# Designing an antibody Fv against a DUF3850 domain-containing protein

The target is a DUF3850 domain-containing protein from Planctomycetota: MTYEEIFEYVDAEPFRPFRIQMVSGRTFDIRHPENIRVGEHAVVVFEYQSDNDRVFERFKMLGLSLIETIEHIDSPMAQN

The starting Fv, with heavy (H:) and light (L:) chains each numbered sequentially: VH: EVQLVESGGVLVKPGGSLKLSCAASGFTFSKHDMSWVRQTPEKRLEWVATIKHKGNETYYTDDVKGRFTVSRDNARNNLFLQMSHLRSEDTGIYYCSRAEQLGDFEFWGRGTTLTVSS VL: DIQMTQSPTSLSVSVGETVTITCRISENVGIYLAWYQQKEGKSPQLLVYAAAVLGDGVPSRFSGSGSGTQYSLKINSLQSEDFGNYYCQHHKNGLSTFGGGTKVEIK

Structure prediction before any mutation:
């Protein structure tokens, strides 16, 4: 997928949670815009747990060419 | 390829006005937030202003509020900085940058030099 | 008003040394912390974003770490092309602030 295609999901107003599916079959659910940063060559997904955890040890770099699909996920009950 | 080209920096007397421009290419300009960052002669970097991609939300550093106005023309891929009541402290190199999602600045122009001196 | 204190202000080092630059911020900034390198006569270049993620094409001898109010940039085995100025930068609620800078001189 391209940078622009992925960025539209992140920059949407209102934001809607979405799922990234890799060609390997692995998935990543993005429930907040700050959980992801889209770069020109890769996407970084931050795996947040709690306020007292080390956020920086929990990120994945995903190559754009290895992303197969992106789809919205309508979570019935998200915590706010 | 993302490209940003600033222009309009000149010598201006204190109290004067000036408009800087930045031409953007290589990305969908209308979908990205844009910022001005300046560098003083002492090599300090100072964020100046950000405009959201819709052009309806703007943010300024305190030093420039009421004197500077950031604006954009999404149809022509241009970012602007209108400056008034210029002071010697406004002297520096003015960079145009794309503000990334986490507030970082990945792409920078080459800058345009403003000198405010009597 | 968010205050950023970057240290040291300058340092003189030999090729092959390891350096650490520190940025302290008056508020918890989470992942909204970036590092930049600026070589003489050039525009700043992004080194690290989100406190720890290397920018595109940045050599692996650079690393960022930290959380909350204290962050560090580390340069392992410094090379001659690494001299220049280094800046930390924070973003919060639409506002950005840069650290005062660190001048790294190659001896």
């Amino acid at each position: 997928m391209t940078y622009e295609e992925i960025f539209e999901y992140v920059d949407a107003e209102p934001f809607r949670p979405f799922r990234i599916q890799m060609v390997s079959g692995r998935t990543f659910d993005i429930r907040h815009p700050e959980n992801i940063r889209v770069g020109e060559h890769a996407v970084v997904v931050f795996e947040y747990q709690s306020d007292n955890d080390r956020v920086f040890e929990r990120f994945k770099m995903l190559g754009l060419s290895l992303i197969e699909t992106i789809e919205h996920i309508d979570s019935p009950m998200a915590q706010n | 390829e993302v490209q940003l080209v600033e222009s309009g920096g000149v010598l201006v007397k204190p109290g004067g006005s000036l408009k800087l421009s930045c031409a953007a290419s290589g990305f969908t300009f209308s979908k990205h937030d844009m910022s001005w960052v300046r560098q003083t002669p002492e090599k300090r970097l100072e964020w100046v202003a950000t405009i959201k991609h819709k052009g309806n939300e703007t943010y300024y550093t305190d030093d420039v509020k009421g004197r500077f106005t950031v604006s954009r023309d999404n149809a022509r891929n241009n970012l602007f900085l209108q400056m008034s009541h210029l002071r010697s402290e406004d002297t520096g190199i003015y960079y145009c940058s794309r503000a990334e999602q986490l507030g970082d600045f990945e792409f920078w122009g080459r800058g345009t030099t403003l000198t405010v001196s009597s | 008003d968010i205050q950023m204190t970057q240290s040291p202000t300058s340092l003189s080092v030999s090729v092959g040394e390891t350096v650490t630059i520190t940025c302290r911020i008056s508020e918890n900034v989470g992942i909204y912390l970036a590092w930049y390198q600026q070589k003489e006569g050039k525009s700043p270049q992004l080194l690290v974003y989100a406190a720890a993620v290397l920018g595109d094409g940045v050599p692996s001898r650079f690393s960022g770490s930290g959380s909350g109010t204290q962050y560090s940039l580390k340069i392992n085995s410094l090379q001659s092309e690494d001299f220049g100025n280094y800046y930390c930068q924070h973003h919060k609620n639409g506002l950005s602030t840069f650290g005062g800078g660190t001048k790294v001189e190659i001896k």

All structures and binding changes here are a computer model's predictions, not measurements.

Step 1. What does T to V at position H:28 do, given that the threonine hydrogen-bonds to target E4? The substitution is predicted to be neutral, so the starting design remains the incumbent, the best so far. Valine rests against E4 without the hydrogen bonds, which suggests that they add little over simple contact.

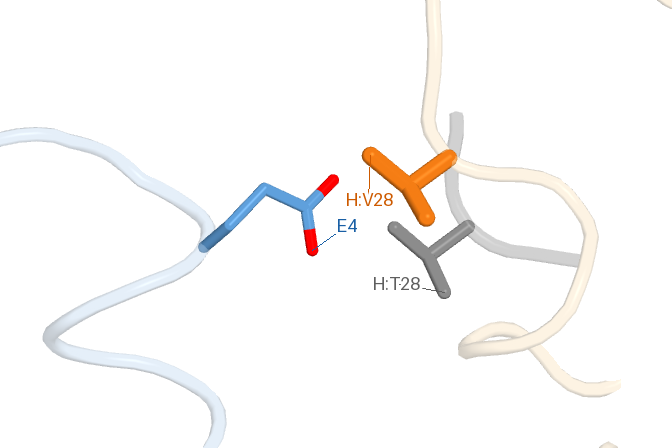
T to V at position H:28 beside target E4, with the old side chain gray, the new one orange and target residues blue. Throughout, dashed lines are the polar contacts of just the one model drawn; only those that persist from model to model count as bonds in the text.

Step 2. H:K31 forms a salt bridge with target E8, and H:L102 lies against target R37 and F46. What follows from K to T at position H:31 with L to F at position H:102? Computed binding goes up, and this design becomes the incumbent. Threonine gives up the salt bridge and only grazes the target, while phenylalanine keeps both of leucine's contacts and adds target E34. The larger ring may fill this patch better, though neither substitution is tested alone.

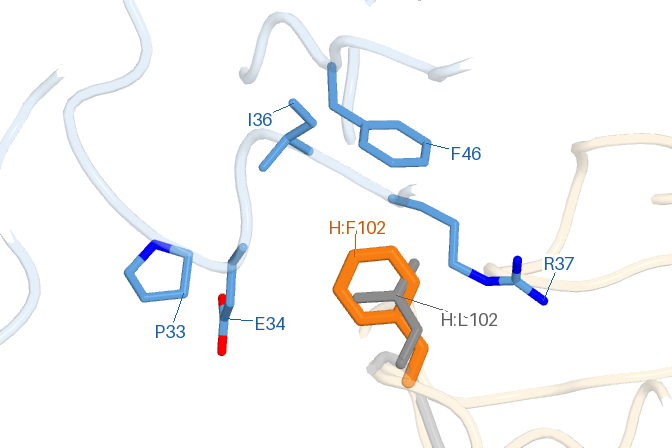
L to F at position H:102, among target P33, E34, I36, R37 and F46.

Step 3. H:E106 pairs with the charge of target R37, and L:Y32 both touches and hydrogen-bonds to target E34. How does E to D at position H:106 fare with Y to Q at position L:32? Predicted binding is weaker, and the incumbent stays. The shorter aspartate scarcely reaches R37, and glutamine finds no lasting partner. Either loss could be responsible.

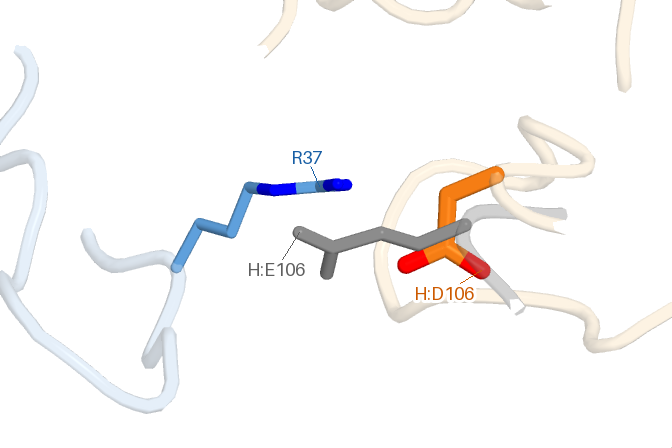
E to D at position H:106, near target R37.

Step 4. H:R98 makes a salt bridge with target E40, while L:Y32 engages target E34. What comes of R to D at position H:98 plus Y to R at position L:32? The pair is predicted to be deleterious and is dropped. H:D98 has no stable target contact, and L:R32 bridges to E34 but sits near the like charge of target R54. The lost E40 pairing and this repulsion may together outweigh the new salt bridge.

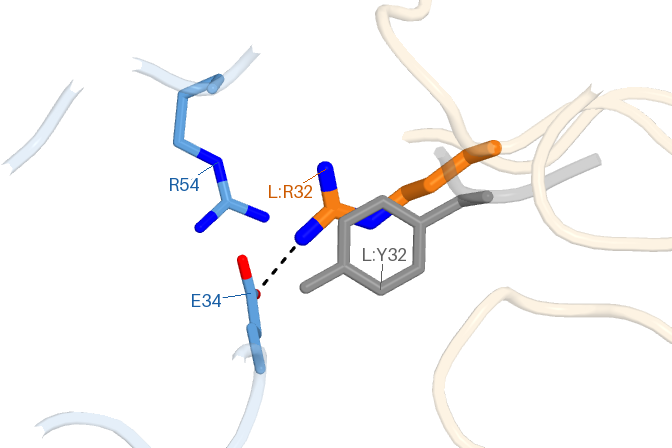
Y to R at position L:32, with target E34 and R54.

Step 5. H:E106 bridges to target R37, and L:I31 leans on target Y48 and F56. What happens with E to P at position H:106 and I to M at position L:31? Computed binding stays about level, leaving the incumbent in place. Proline loses the salt bridge, while methionine adds contact with target F46. Either that bridge is dispensable or the extra packing offsets its loss.

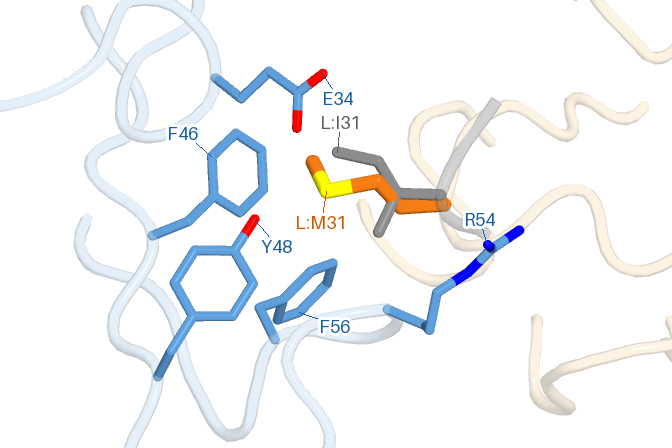
I to M at position L:31, among target E34, F46, Y48, R54 and F56.

Step 6. What is the effect of R to G at position H:98 alone, replacing the salt-bridge partner of target E40? Computed binding goes down sharply, and the substitution is discarded. The model cannot place this binder with confidence, so its contacts cannot be read. The arginine probably matters for its charge pairing, and perhaps also for supporting the base of CDR-H3.

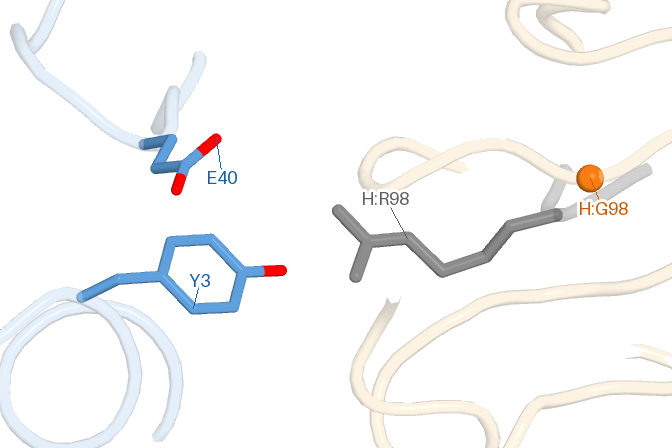
R to G at position H:98, with target Y3 and E40.

Step 7. L:G30, in CDR-L1, only brushes target R54. How does the design respond to G to P at position L:30? Predicted binding is much stronger, making this the new incumbent. Proline settles against target V55, and L:I31 takes over from L:Y32 in packing against target E34. The likely benefit is a new nonpolar contact together with a stiffer loop, since proline restricts a backbone that glycine leaves flexible.

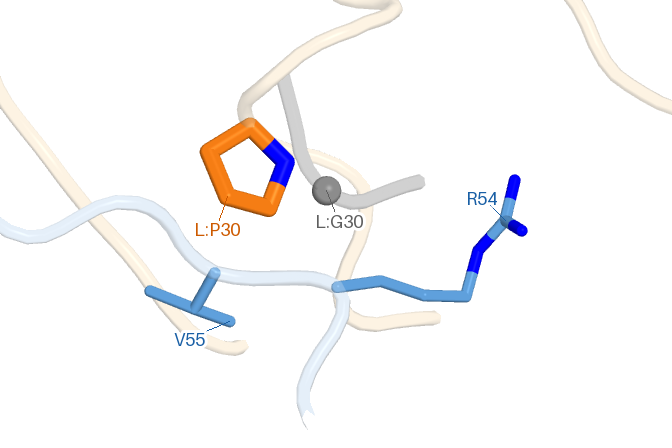
G to P at position L:30 near target R54 and V55, with the old binder overlaid on the new pose.

Step 8. L:I31 now touches target E34, and L:Y32 hydrogen-bonds to it. What results from I to F at position L:31 with Y to E at position L:32? The pair is predicted to be strongly deleterious, so the incumbent holds. Phenylalanine only skims target E34, F46 and Y48, and glutamate makes no steady contact. An acid near E34 is plausibly repelled, though a poorly fitting ring could also contribute.

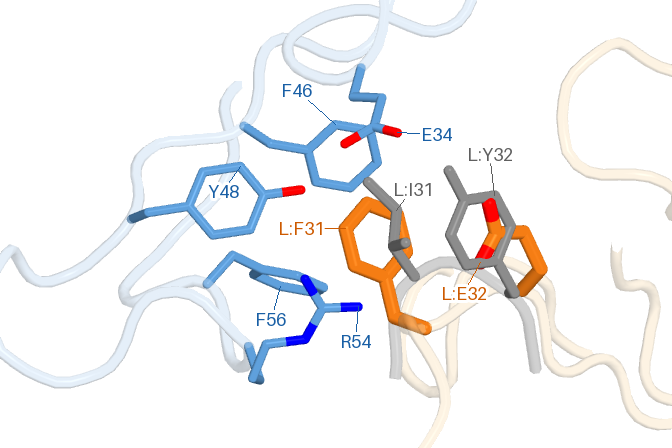
I to F at position L:31 and Y to E at position L:32, with target E34, F46, Y48, R54 and F56.

Step 9. H:F102 sits against target E34, R37 and F46, and H:F107 against target E40. Where do F to Y at position H:102 and F to K at position H:107 lead? Computed binding goes down, and neither is kept. Tyrosine retains the packing and adds hydrogen bonds to the backbone of target P33, E34 and I36, but lysine loses touch with E40 despite its opposite charge. Losing the H:107 ring, or burying a hydroxyl, may cost more than the new bonds return.

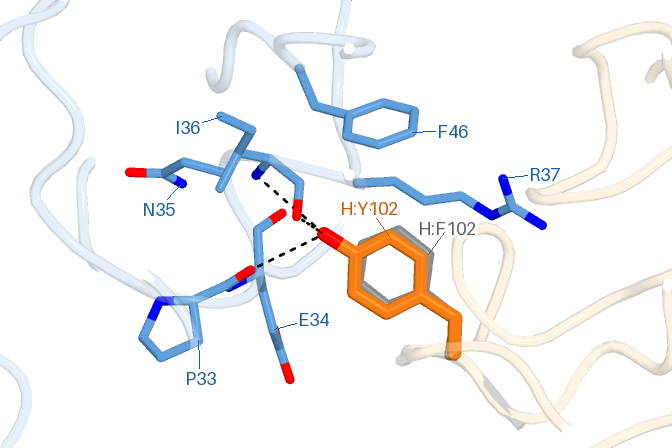
F to Y at position H:102, beside target P33 through R37 and F46.

Step 10. H:H32 touches and hydrogen-bonds to target Y3, while H:G55 has no regular target partner. What about H to Q at position H:32 together with G to R at position H:55? The combination is predicted to be beneficial and becomes the incumbent. Glutamine preserves both interactions with Y3, arginine forms a salt bridge with target E13, and H:K54 gains packing against target D11. A better fit at Y3 or a shift in CDR-H2 could explain the gain, but this step cannot separate them.

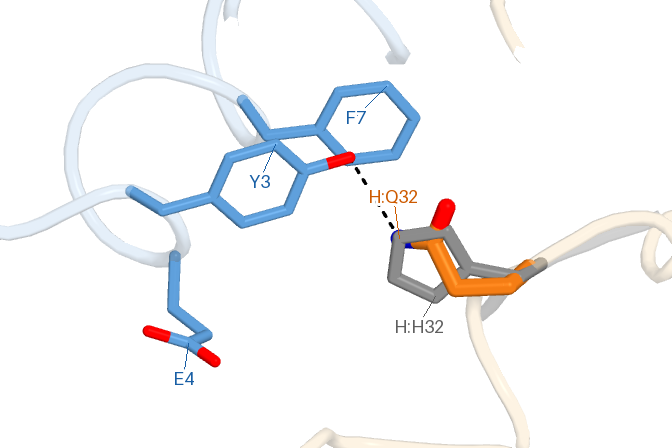
H to Q at position H:32, with target Y3, E4 and F7.

Step 11. How does F to E at position H:102 turn out, where the ring contacts target E34, R37 and F46? Predicted binding is weaker, so phenylalanine stays. Glutamate makes a salt bridge with R37 but lets go of E34 and F46. Because R37 already pairs with H:D104 and H:E106, another acid probably offers less than broad aromatic packing.

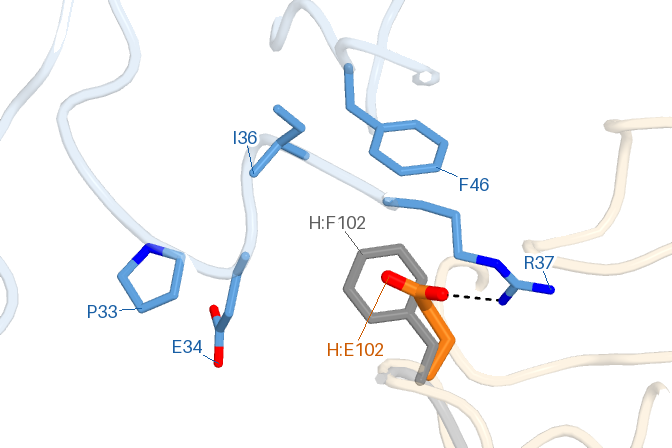
F to E at position H:102, among target P33, E34, I36, R37 and F46.

Step 12. H:Q101 nestles against target F7 and R37 and hydrogen-bonds to the backbone of target I36 and V38. What does Q to L at position H:101 bring? Computed binding goes down steeply, and the incumbent is retained. Leucine touches target F7 and V10, but its side chain cannot form hydrogen bonds. The target strand seems to need a polar partner for its backbone, which hydrophobic contact does not replace.

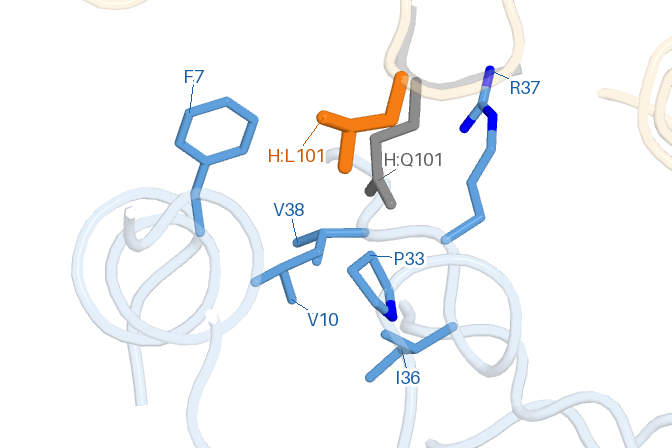
Q to L at position H:101, among target F7, V10, P33, I36, R37 and V38.

Step 13. H:R55 forms a salt bridge with target E13. What follows from R to H at position H:55? Predicted binding is essentially unchanged, and arginine stays. Histidine lies against E13 and hydrogen-bonds to it, so either these contacts stand in for the bridge or the bridge contributes little.

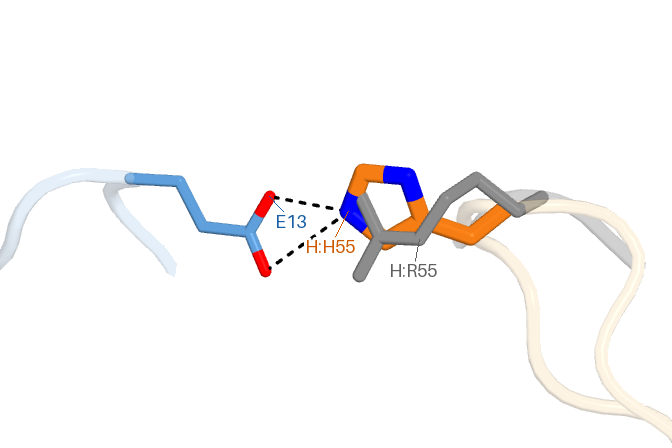
R to H at position H:55, beside target E13.

Step 14. How does R to N at position H:55 compare, starting from the same bridge to target E13? This too is predicted to be neutral, and the incumbent stands. Asparagine holds no lasting contact with the target, so the bridge appears dispensable. The gain in step 10 may therefore come from H:Q32, or simply from replacing the glycine.

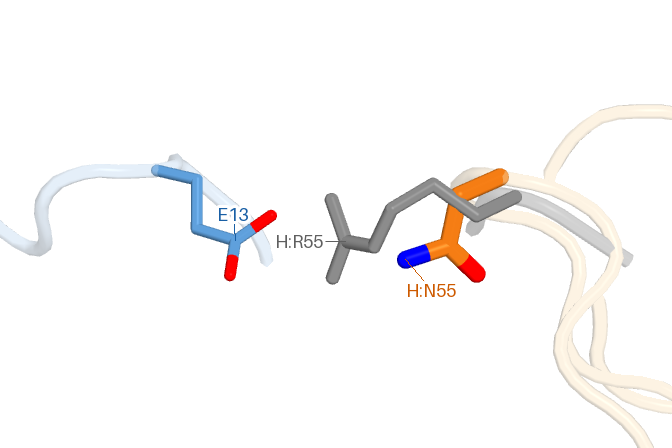
R to N at position H:55, beside target E13.

Step 15. H:R98 pairs with target E40, and H:E100 rests on target R37. What happens with R to Y at position H:98 and E to Y at position H:100? Predicted binding is far weaker, and both are rejected. H:Y100 still contacts R37, but H:Y98 hardly reaches E40. Loss of the arginine is the likelier cause, in line with step 6, although H:Y100 is not tested alone.

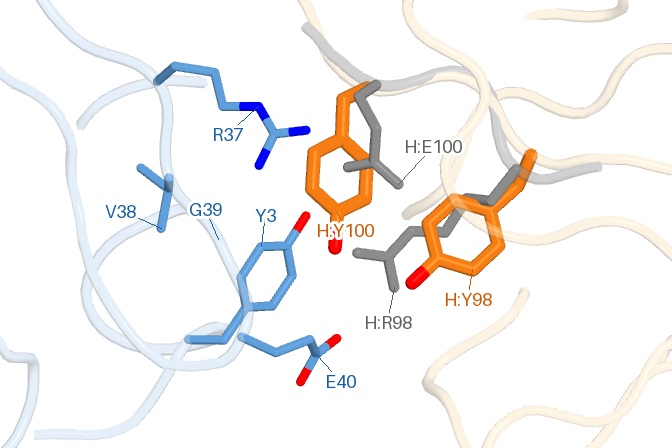
R to Y at position H:98 and E to Y at position H:100, with target Y3 and R37 through E40.

The best design overall is the incumbent from step 10, whose predicted binding is much stronger than that of the start. It carries H:T31, H:Q32, H:R55, H:F102 and L:P30: VH: EVQLVESGGVLVKPGGSLKLSCAASGFTFSTQDMSWVRQTPEKRLEWVATIKHKRNETYYTDDVKGRFTVSRDNARNNLFLQMSHLRSEDTGIYYCSRAEQFGDFEFWGRGTTLTVSS VL: DIQMTQSPTSLSVSVGETVTITCRISENVPIYLAWYQQKEGKSPQLLVYAAAVLGDGVPSRFSGSGSGTQYSLKINSLQSEDFGNYYCQHHKNGLSTFGGGTKVEIK

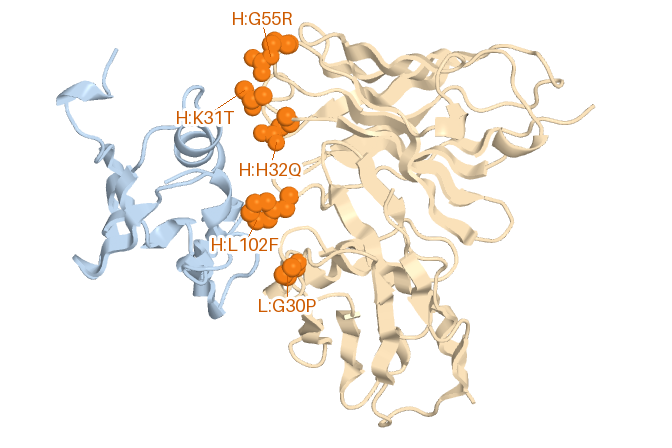
The final complex, with the target pale blue, the binder pale orange and the side chains that differ from the start as orange spheres.

The predictions favor an interface centered on CDR-H3, with arginine at H:98 to pair with target E40 and glutamine at H:101 to bond to the backbone of target I36 and V38. At H:102 they favor phenylalanine, spanning target E34, R37 and F46. Acids at H:104 and H:106 also meet R37, though the first is untested and the second may be replaceable.

In the light chain, proline at L:30, against target V55, gives the clearest single gain in computed binding. Tyrosine at L:32 seems worth keeping for target E34, since every design that replaces it fares worse, although always alongside a second substitution. Positions H:28 and H:55 tolerate the alternatives tried.

The predictions argue against removing H:R98, making H:101 nonpolar or trading the H:102 ring for an acid. A new salt bridge is not enough by itself: on this target, the model prefers designs that preserve the E40 pairing, the backbone hydrogen bonds and the packing around them.